# Reworking a nanobody against the YcgN family cysteine cluster protein

The target is a YcgN family cysteine cluster protein from Acetobacteraceae.

Target sequence: MTFWTQKTLAQLSNTEWESLCDGCGRCCTVRLRRANLRLLTRLGCPLLSPETGQCSDYANRHERMAHCKALNPENVGDWLPRTCAYRLVKEGKPLPEWHHLVCGDRERVHEGYSVRGWVVPMEPGMDPMKHLVGHEEG

Starting nanobody, the first parent sequence (both chains are numbered sequentially as shown): QVQLVESGGGLVQSGDSLRLSCTASGRKISDLSVGWYRQAPGKRRELVADIDFDDSTNYADSVKGRFTISRDNTKDTVYLQMNSLKPEDTAVYYCNAIEFGVSRVYWGKGTQVTVSS

A model of the two together, with the target as the first chain:
Amino acid sequence: MTFWTQKTLAQLSNTEWESLCDGCGRCCTVRLRRANLRLLTRLGCPLLSPETGQCSDYANRHERMAHCKALNPENVGDWLPRTCAYRLVKEGKPLPEWHHLVCGDRERVHEGYSVRGWVVPMEPGMDPMKHLVGHEEG
Amino acid sequence: QVQLVESGGGLVQSGDSLRLSCTASGRKISDLSVGWYRQAPGKRRELVADIDFDDSTNYADSVKGRFTISRDNTKDTVYLQMNSLKPEDTAVYYCNAIEFGVSRVYWGKGTQVTVSS
């Protein structure tokens, strides 16, 4: 059996913990809260690389970006995207079939489920309300 | 499944106009947030224009005033009208769509636009 169906987040080894992230980049997108909706935008953290879907300065991300949170088993919650592997595991939900731990292919997430290619790094003067792509409850 | 098909690319001279079309199947275009991206050789893919689900539009600074994005929901098609084309507009142009309410993303195969001086 697979570790993510048998263990809580707190029980994961460091290797298991790091293996959960699929590199989708969606947690680094700009999302806005309006009443009971979370508004989704095309914009991303200035450090998010559209070419890779990954942070361009991972080592310094918390110093450079005030809103960048280090994840731990206690702070994983509904502020993360609904498809985030850490959130799914904490909620007792299955990983998607395109997740690399399920399908064995780390590139499947980039075939329609990640930020790669379409995300636009936020720049001064941009208005996130002009870049909406959808919304979700919560 | 959503499929996006671009058309309207070609070889033109500086100052000419072209209209690109992106036709969706599998979903109504009114349920999608659609963007046109372009990628020139050796350059990053860049957002050129987008139209969201309430018809709000955005344009890259390099194309403002020359390009117009629009949507025809009866034909499930998004258009990019490109006027006053310049050699710098030479690129493969890609249609991108994001499903409203679901974070699934689709790309077309691209259409080549070449603007000669």

Every statement here about structure or binding comes from computational prediction, not from laboratory measurement.

## F53H/V105H

Q: Two hydrophobic residues of the binder become histidine: F53 in CDR2 and V105 in CDR3. How does this double mutant compare with the parent sequence?

A: It is predicted to bind worse, so the parent sequence stays. F53 packs on the target's L132 and G134, and H53 keeps no lasting contact there. H105 holds V105's backbone pairing with the target's G112 and adds hydrogen bonds to S114 and W118. The likeliest reason is the lost hydrophobic contact at 53, though the two substitutions are not separated.

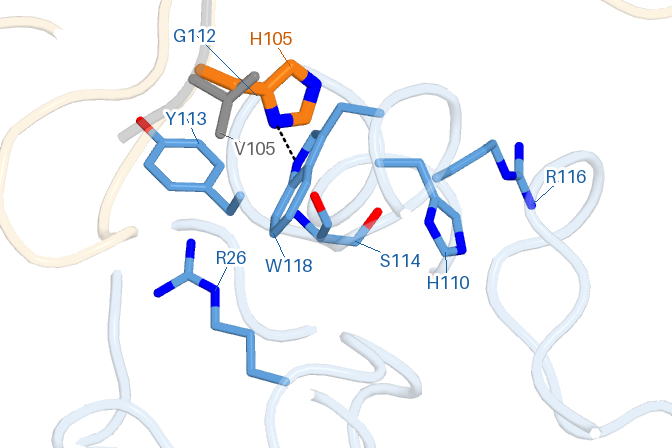
V105H, with the old side chain in gray, the new one in orange and target residues including G112, S114 and W118 in blue. Dashes in these pictures mark polar contacts in a single prediction; the discussion ignores those that don't recur across predictions.

## D52N/F53Y

Q: Next come two neighbours in CDR2. D52 loses its negative charge by becoming asparagine, and F53 gains a hydroxyl by becoming tyrosine. What does the pair do?

A: Predicted binding is improved, and both substitutions are carried into the new parent sequence. D52 only grazes the target's L132, whereas N52 packs on it and hydrogen-bonds to the target's R42. Y53 keeps F53's contacts with L132 and G134 and adds V133. Nearby, the binder's D50 now forms a salt bridge with R42. Perhaps a neutral residue at 52 suits this crowded polar spot, but the pair alone cannot show which substitution matters.

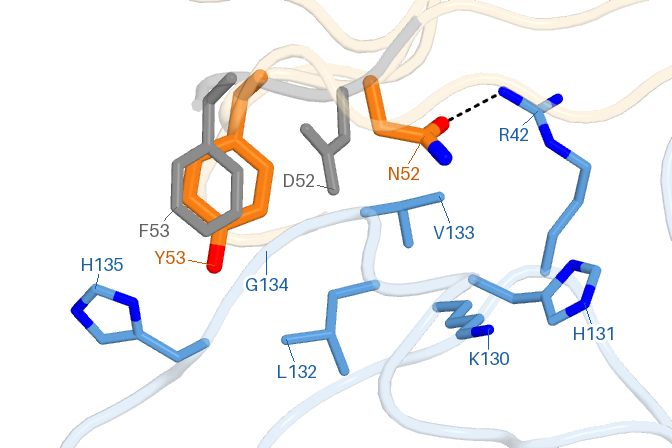
F53Y and D52N beside the target's R42, L132, V133 and G134.

## G35M/V102G

Q: Here G35 in CDR1 gains a long methionine side chain, while V102 in CDR3 is cut back to glycine. Does the interface tolerate both?

A: The modelled interaction gets much weaker, and the parent sequence is kept. G35 sits close to the target's R42 with little contact. V102 packs on the target's L40 and its backbone hydrogen-bonds to R26. For the mutant, no reliable placement emerges, so its new contacts cannot be read. Added bulk at 35 and lost hydrophobic surface at 102 are both plausible causes.

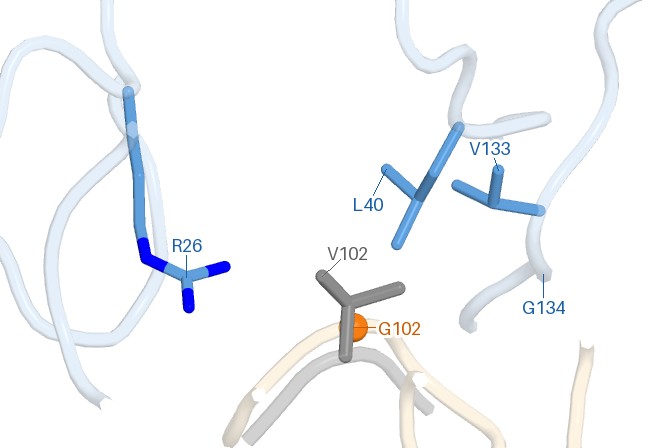
V102G near the target's R26, L40, V133 and G134.

## N52E/V105F

Q: At N52 in CDR2, glutamate brings back a negative charge. At V105 in CDR3, phenylalanine adds a large ring. Does more charge and more surface help?

A: This mutant ranks lower than the parent sequence, which remains in place. E52 trades N52's hydrogen bond to the target's R42 for a salt bridge and packs on H131. F105 retains the backbone pairing with G112 and spreads over Y113, S114 and W118. Yet the binder's S33 and N96 lose their hydrogen bonds to V133 and R42. The larger ring may disturb its surroundings, but the contacts don't settle it.

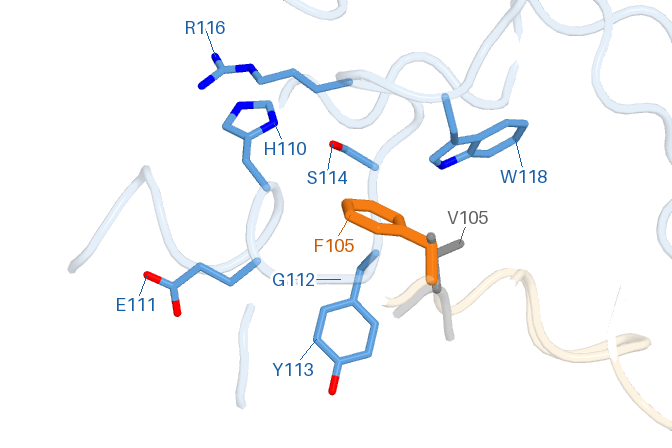
V105F beside the target's G112, Y113, S114 and W118.

## N52H/E99D

Q: Now N52 in CDR2 becomes histidine, and E99 in CDR3 is shortened to aspartate with its charge intact. What follows?

A: The mutant is predicted to weaken binding, and the parent sequence stands. H52 gives up the hydrogen bond to the target's R42, bonding instead to the backbone of L132 and packing on L132 and V133. Meanwhile, the binder's Y53 loses its own packing on those two residues. E99 has only a faint contact with V133, and D99 has none. Histidine may be crowding Y53, although E99D could also contribute.

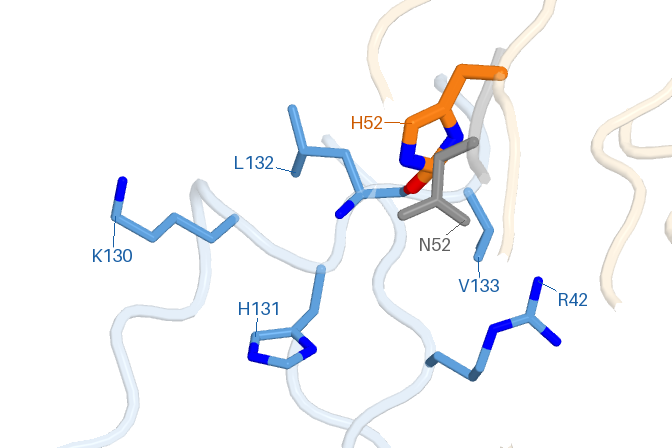
N52H beside the target's R42, H131, L132 and V133.

## Y53F

Q: This substitution removes only the hydroxyl from Y53 in CDR2, leaving the ring. Is that hydroxyl important?

A: Predicted binding is essentially unchanged, and the parent sequence keeps its tyrosine. Both Y53 and F53 pack on the target's L132, V133 and G134. The ring, not the hydroxyl, seems to do the work. This also sheds light on D52N/F53Y: since phenylalanine serves equally well beside N52, most of that gain probably came from D52N.

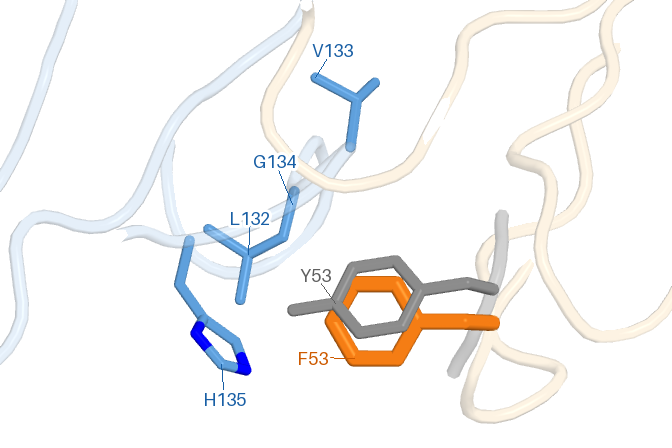
Y53F against the target's L132, V133, G134 and H135.

## N96F/I98H

Q: Two CDR3 residues exchange character: polar N96 becomes phenylalanine, and greasy I98 becomes histidine. Can the loop absorb this?

A: The mutant ranks far lower, so the parent sequence is retained. N96 hydrogen-bonds to the target's R42, while I98 packs on W118 and V133. The prediction finds no trustworthy pose for the mutant, leaving its contacts unknown. A mismatch of polarity at both positions would fit the result, but the two effects cannot be divided.

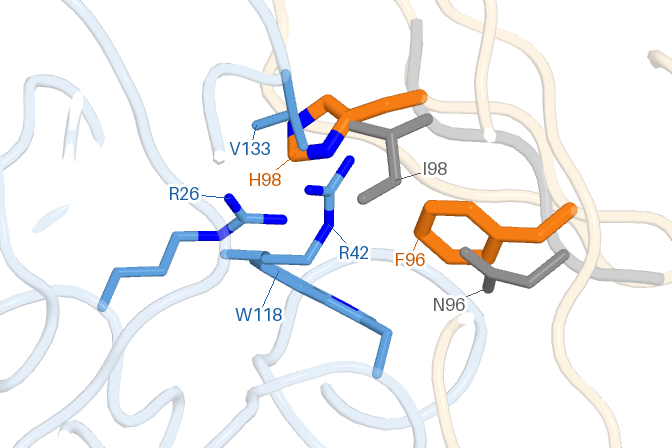
I98H and N96F near the target's R42, W118 and V133.

## D50Y/R104N

Q: Both positions carry a charge in the parent sequence. D50 in CDR2 becomes tyrosine, and R104 in CDR3 becomes asparagine. What happens without those charges?

A: Predicted binding is sharply reduced, and neither substitution is kept. D50 forms a salt bridge with the target's R42; R104 hydrogen-bonds to Y113 and packs on it and on G112. Once again the mutant has no dependable pose. Losing the negative partner for R42 is one likely cost and shortening R104 another, with their shares unknown.

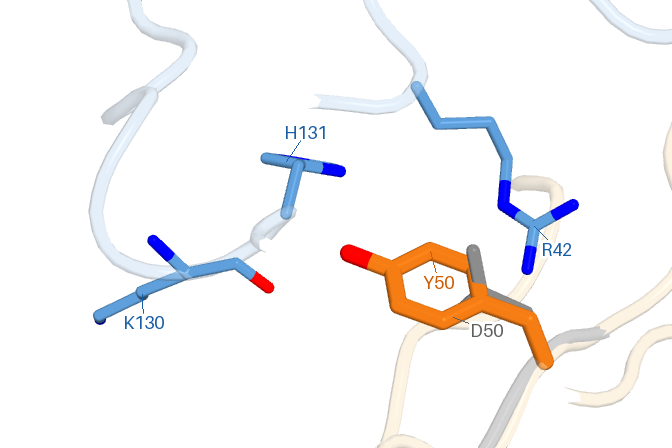
D50Y laid onto the earlier design's pose, with the target's R42, K130 and H131.

## S103D

Q: In CDR3, S103 becomes aspartate, placing a negative charge near arginines of the target. Does that charge find a use?

A: Predicted binding is about the same, so the parent sequence stays. S103 makes only slight contact with the target's R26, G112 and Y113. D103 forms a salt bridge with R82, as expected of opposite charges, while the binder's F100 loses its packing on G134. Why the new salt bridge brings no visible gain is not clear from the contacts.

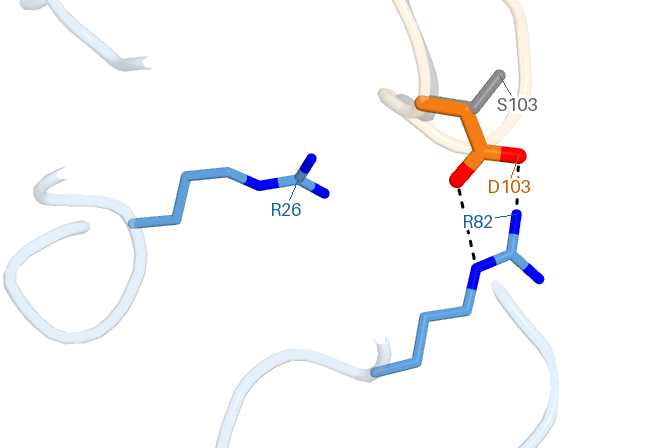
S103D with the target's R26 and R82.

## R104M

Q: R104 in CDR3 becomes methionine, which is also long but carries no charge. Is length enough at this position?

A: The modelled interaction gets weaker, and R104 remains. M104 still packs on the target's G112 and Y113, but the hydrogen bond to Y113 is gone. The binder's N52 gains a hydrogen bond to the backbone of K130, without making up the difference. As a single substitution, this points to the polar end of arginine as useful in its own right.

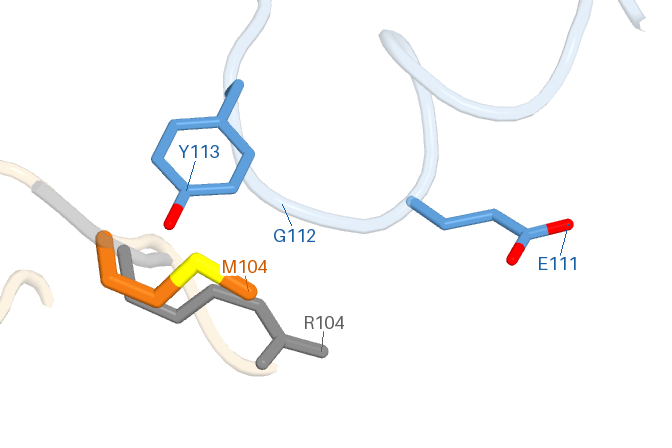
R104M beside the target's E111, G112 and Y113.

## V105S

Q: V105 in CDR3 becomes serine, which is smaller and polar. How does it fare where histidine and phenylalanine have already been tried?

A: It is predicted to strengthen binding, and S105 enters the new parent sequence. The backbone pairing with the target's G112 survives. The side chain's packing on G112 and W118 gives way to a hydrogen bond to W118. The binder's S33 and N96 lose hydrogen bonds to V133 and R42, so the gain is not a matter of more contacts. A small polar side chain probably suits this spot.

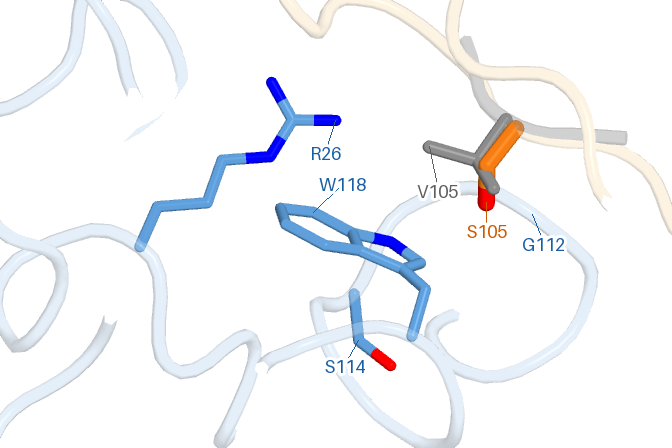
V105S beside the target's R26, G112, S114 and W118.

## F100K

Q: F100 in CDR3 swaps its aromatic ring for the flexible, positively charged chain of lysine. Does the interface notice?

A: Hardly: the mutant ranks level with the parent sequence, which is kept. F100 packs on the target's G134 and H135, whereas K100 only skims them and V133. The binder's S33 regains a hydrogen bond to the backbone of V133. The ring at 100 therefore seems to be dispensable.

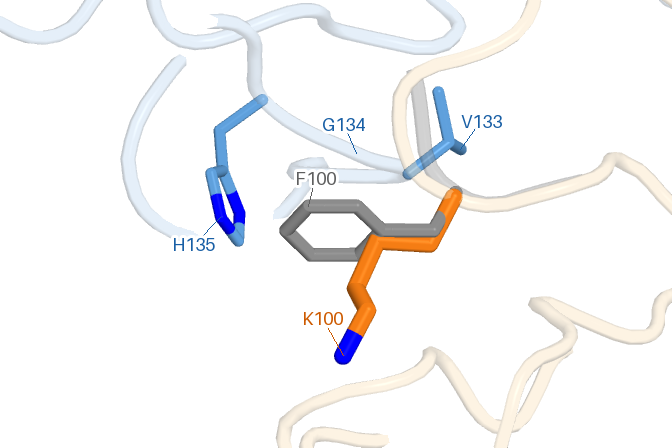
F100K near the target's V133, G134 and H135.

## D50L/V102I

Q: D50 in CDR2 becomes leucine, exchanging charge for grease, and V102 in CDR3 grows slightly into isoleucine. What is the combined effect?

A: The mutant is predicted to bind worse, leaving the parent sequence in place. L50 packs on the target's R42 and H131 but cannot form D50's salt bridge with R42. I102 preserves V102's contacts with R26, L40 and W118 and adds V133. S33 gains hydrogen bonds to R42, while N52 loses its own. The missing negative charge is the likelier cause, though V102I is not tested alone.

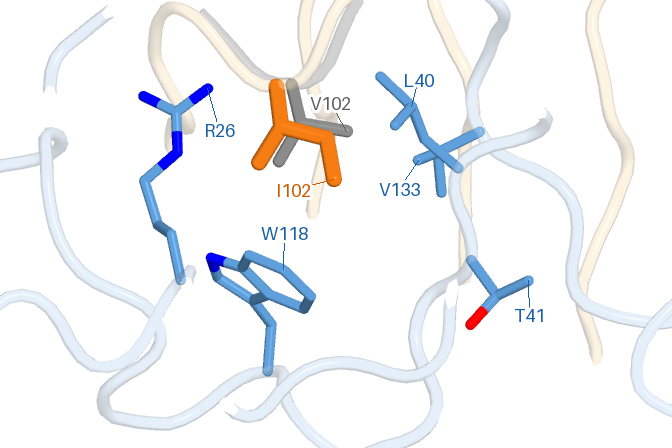
V102I beside the target's R26, L40, W118 and V133.

## R104G

Q: This time R104 in CDR3 loses its whole side chain to glycine. How does that compare with keeping the length, as methionine did?

A: Predicted binding falls by a wide margin, and R104 stays. The hydrogen bond to the target's Y113 and the packing on Y113 and G112 both depend on a side chain that glycine lacks. No pose can be trusted for this mutant. Methionine's smaller decline suggests that the bulk of the side chain matters as well as its polar end.

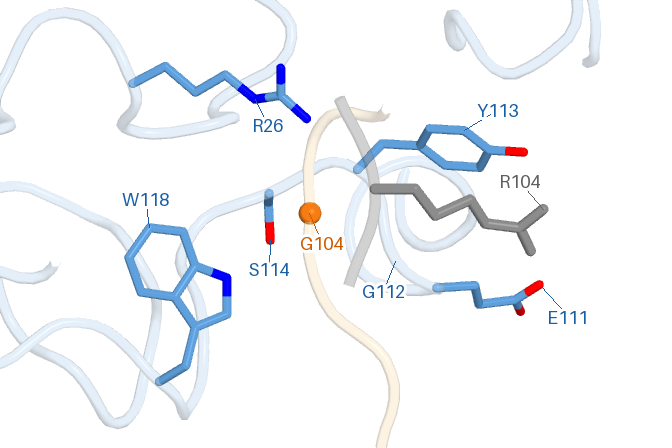
R104G laid onto the earlier design's pose, with the target's G112, Y113 and W118.

## S33Y/S105N

Q: Two small serines are enlarged: S33 in CDR1 to tyrosine and S105 in CDR3 to asparagine. Do the bigger side chains find room?

A: The mutant is predicted to weaken binding greatly, and both serines remain. Y33 packs on the target's L132 as well as V133. N105 keeps the backbone pairing with G112 and gains other contacts, but loses the hydrogen bond to W118. The binder's N52 also loses its hydrogen bond to R42, and Y53 its packing on V133. Crowding is a reasonable inference, with the blame undivided.

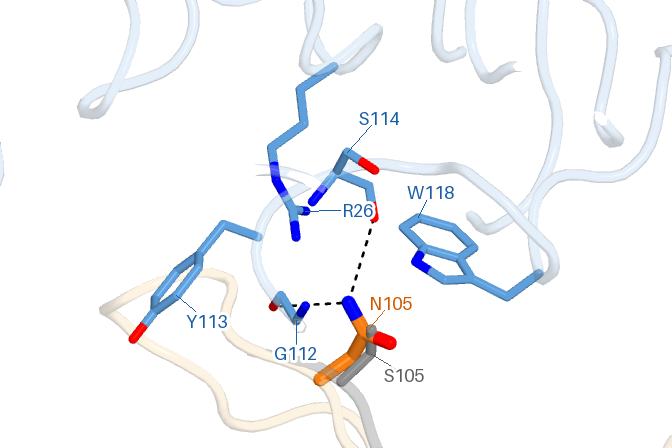
S105N beside the target's G112, Y113, S114 and W118.

## S33R

Q: S33 in CDR1 is now changed on its own, to long, positively charged arginine. What does this do?

A: It ranks far below the parent sequence, which is retained. S33 packs modestly on the target's V133, and the prediction offers no firm pose for R33. Arginine is much larger than serine and would bring a positive charge towards the target's own R42, so crowding or repulsion could explain the loss.

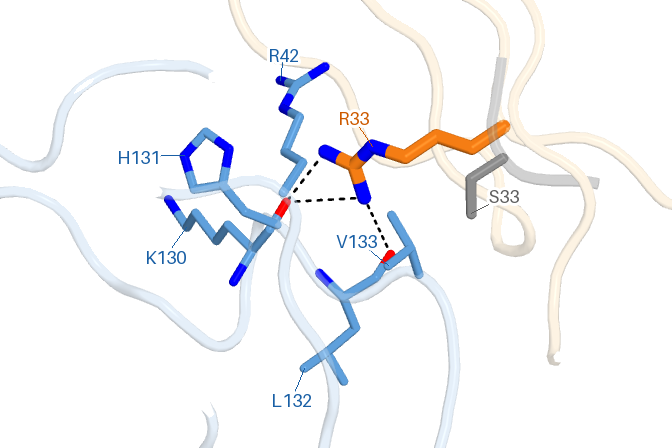
S33R near the target's R42, H131, L132 and V133.

## G35S/I98L

Q: Both substitutions are modest: G35 in CDR1 gains a small hydroxyl-bearing side chain, and I98 in CDR3 becomes its isomer leucine. Is the change in binding modest too?

A: No, the modelled interaction gets far weaker, and the parent sequence holds. S35 gains a hydrogen bond to the target's R42, and L98 packs on W118 and V133 just as I98 does. Elsewhere, the binder's N52 loses its bond to R42, and S105 its bond to W118. Even a small addition at 35 may upset the surroundings of R42, but the contacts don't fully explain so large a drop.

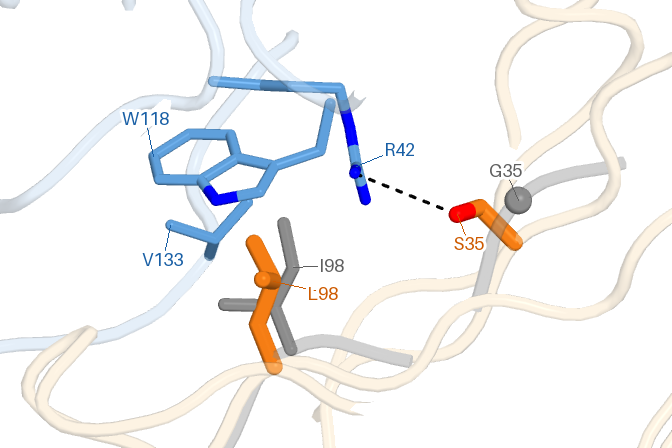
I98L and G35S near the target's R42, W118 and V133.

## Y53R

Q: Y53 in CDR2 becomes arginine, which is long like tyrosine but charged and without a ring. Can it take over?

A: Predicted binding is heavily reduced, and Y53 stays. Tyrosine's packing on the target's L132, V133 and G134 disappears, and R53 finds no lasting contact to replace it. A flexible charged chain is probably a poor substitute for an aromatic ring on this largely hydrophobic patch.

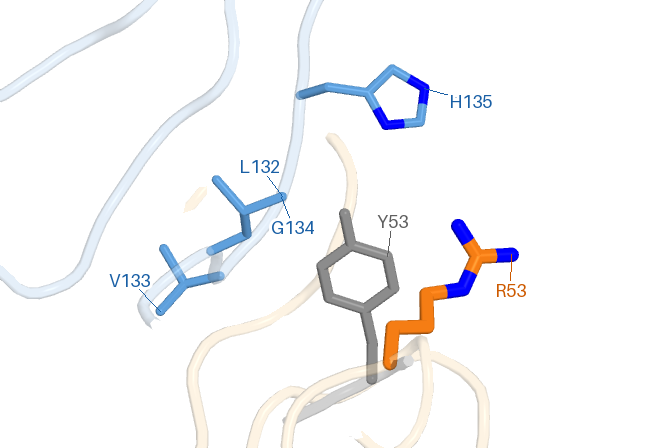
Y53R near the target's L132, V133, G134 and H135.

## The final design

The best design overall is the last parent sequence, which carries D52N, F53Y and V105S. It ranks far above the starting nanobody, with a confidently predicted interface.

Final sequence: QVQLVESGGGLVQSGDSLRLSCTASGRKISDLSVGWYRQAPGKRRELVADINYDDSTNYADSVKGRFTISRDNTKDTVYLQMNSLKPEDTAVYYCNAIEFGVSRSYWGKGTQVTVSS

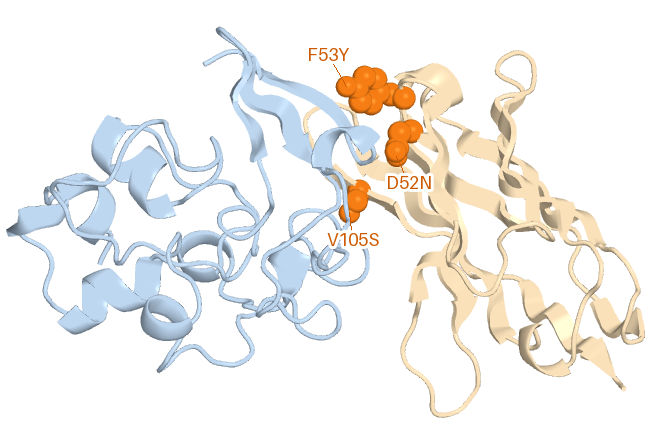
The whole complex, with the target in pale blue, the binder in pale orange and the side chains that differ from the start as orange spheres.

## What this target wants from a binder

The predictions favor a large aromatic ring at binder position 53, lying on the target's L132, V133 and G134. Tyrosine and phenylalanine serve equally well; arginine does not, and histidine appears in a weaker double mutant. Beside it, asparagine at 52 looks best, hydrogen-bonding to the target's R42. Aspartate, glutamate and histidine all belong to lower-ranked designs, though never as the only difference.

R42 also seems to want a negative charge from D50, since both mutants lacking it do worse, each with a second substitution. Around the target's G112 and Y113, R104 is the clearest requirement: methionine weakens predicted binding and glycine does so severely. At 105, next to W118, small and polar serine is favored over valine, while the larger histidine, phenylalanine and asparagine appear only in weaker double mutants.

Some positions call for restraint. Arginine at 33 is strongly disfavored, and tyrosine there fares badly alongside S105N. G35, I98 and V102 are best left alone for now, because their substitutions were tested only in pairs. Positions 100 and 103 are more forgiving, as F100K and S103D leave predicted binding about the same. Above all, added contacts are a poor guide by themselves: several weaker mutants gain them, while V105S improves the prediction despite losing some.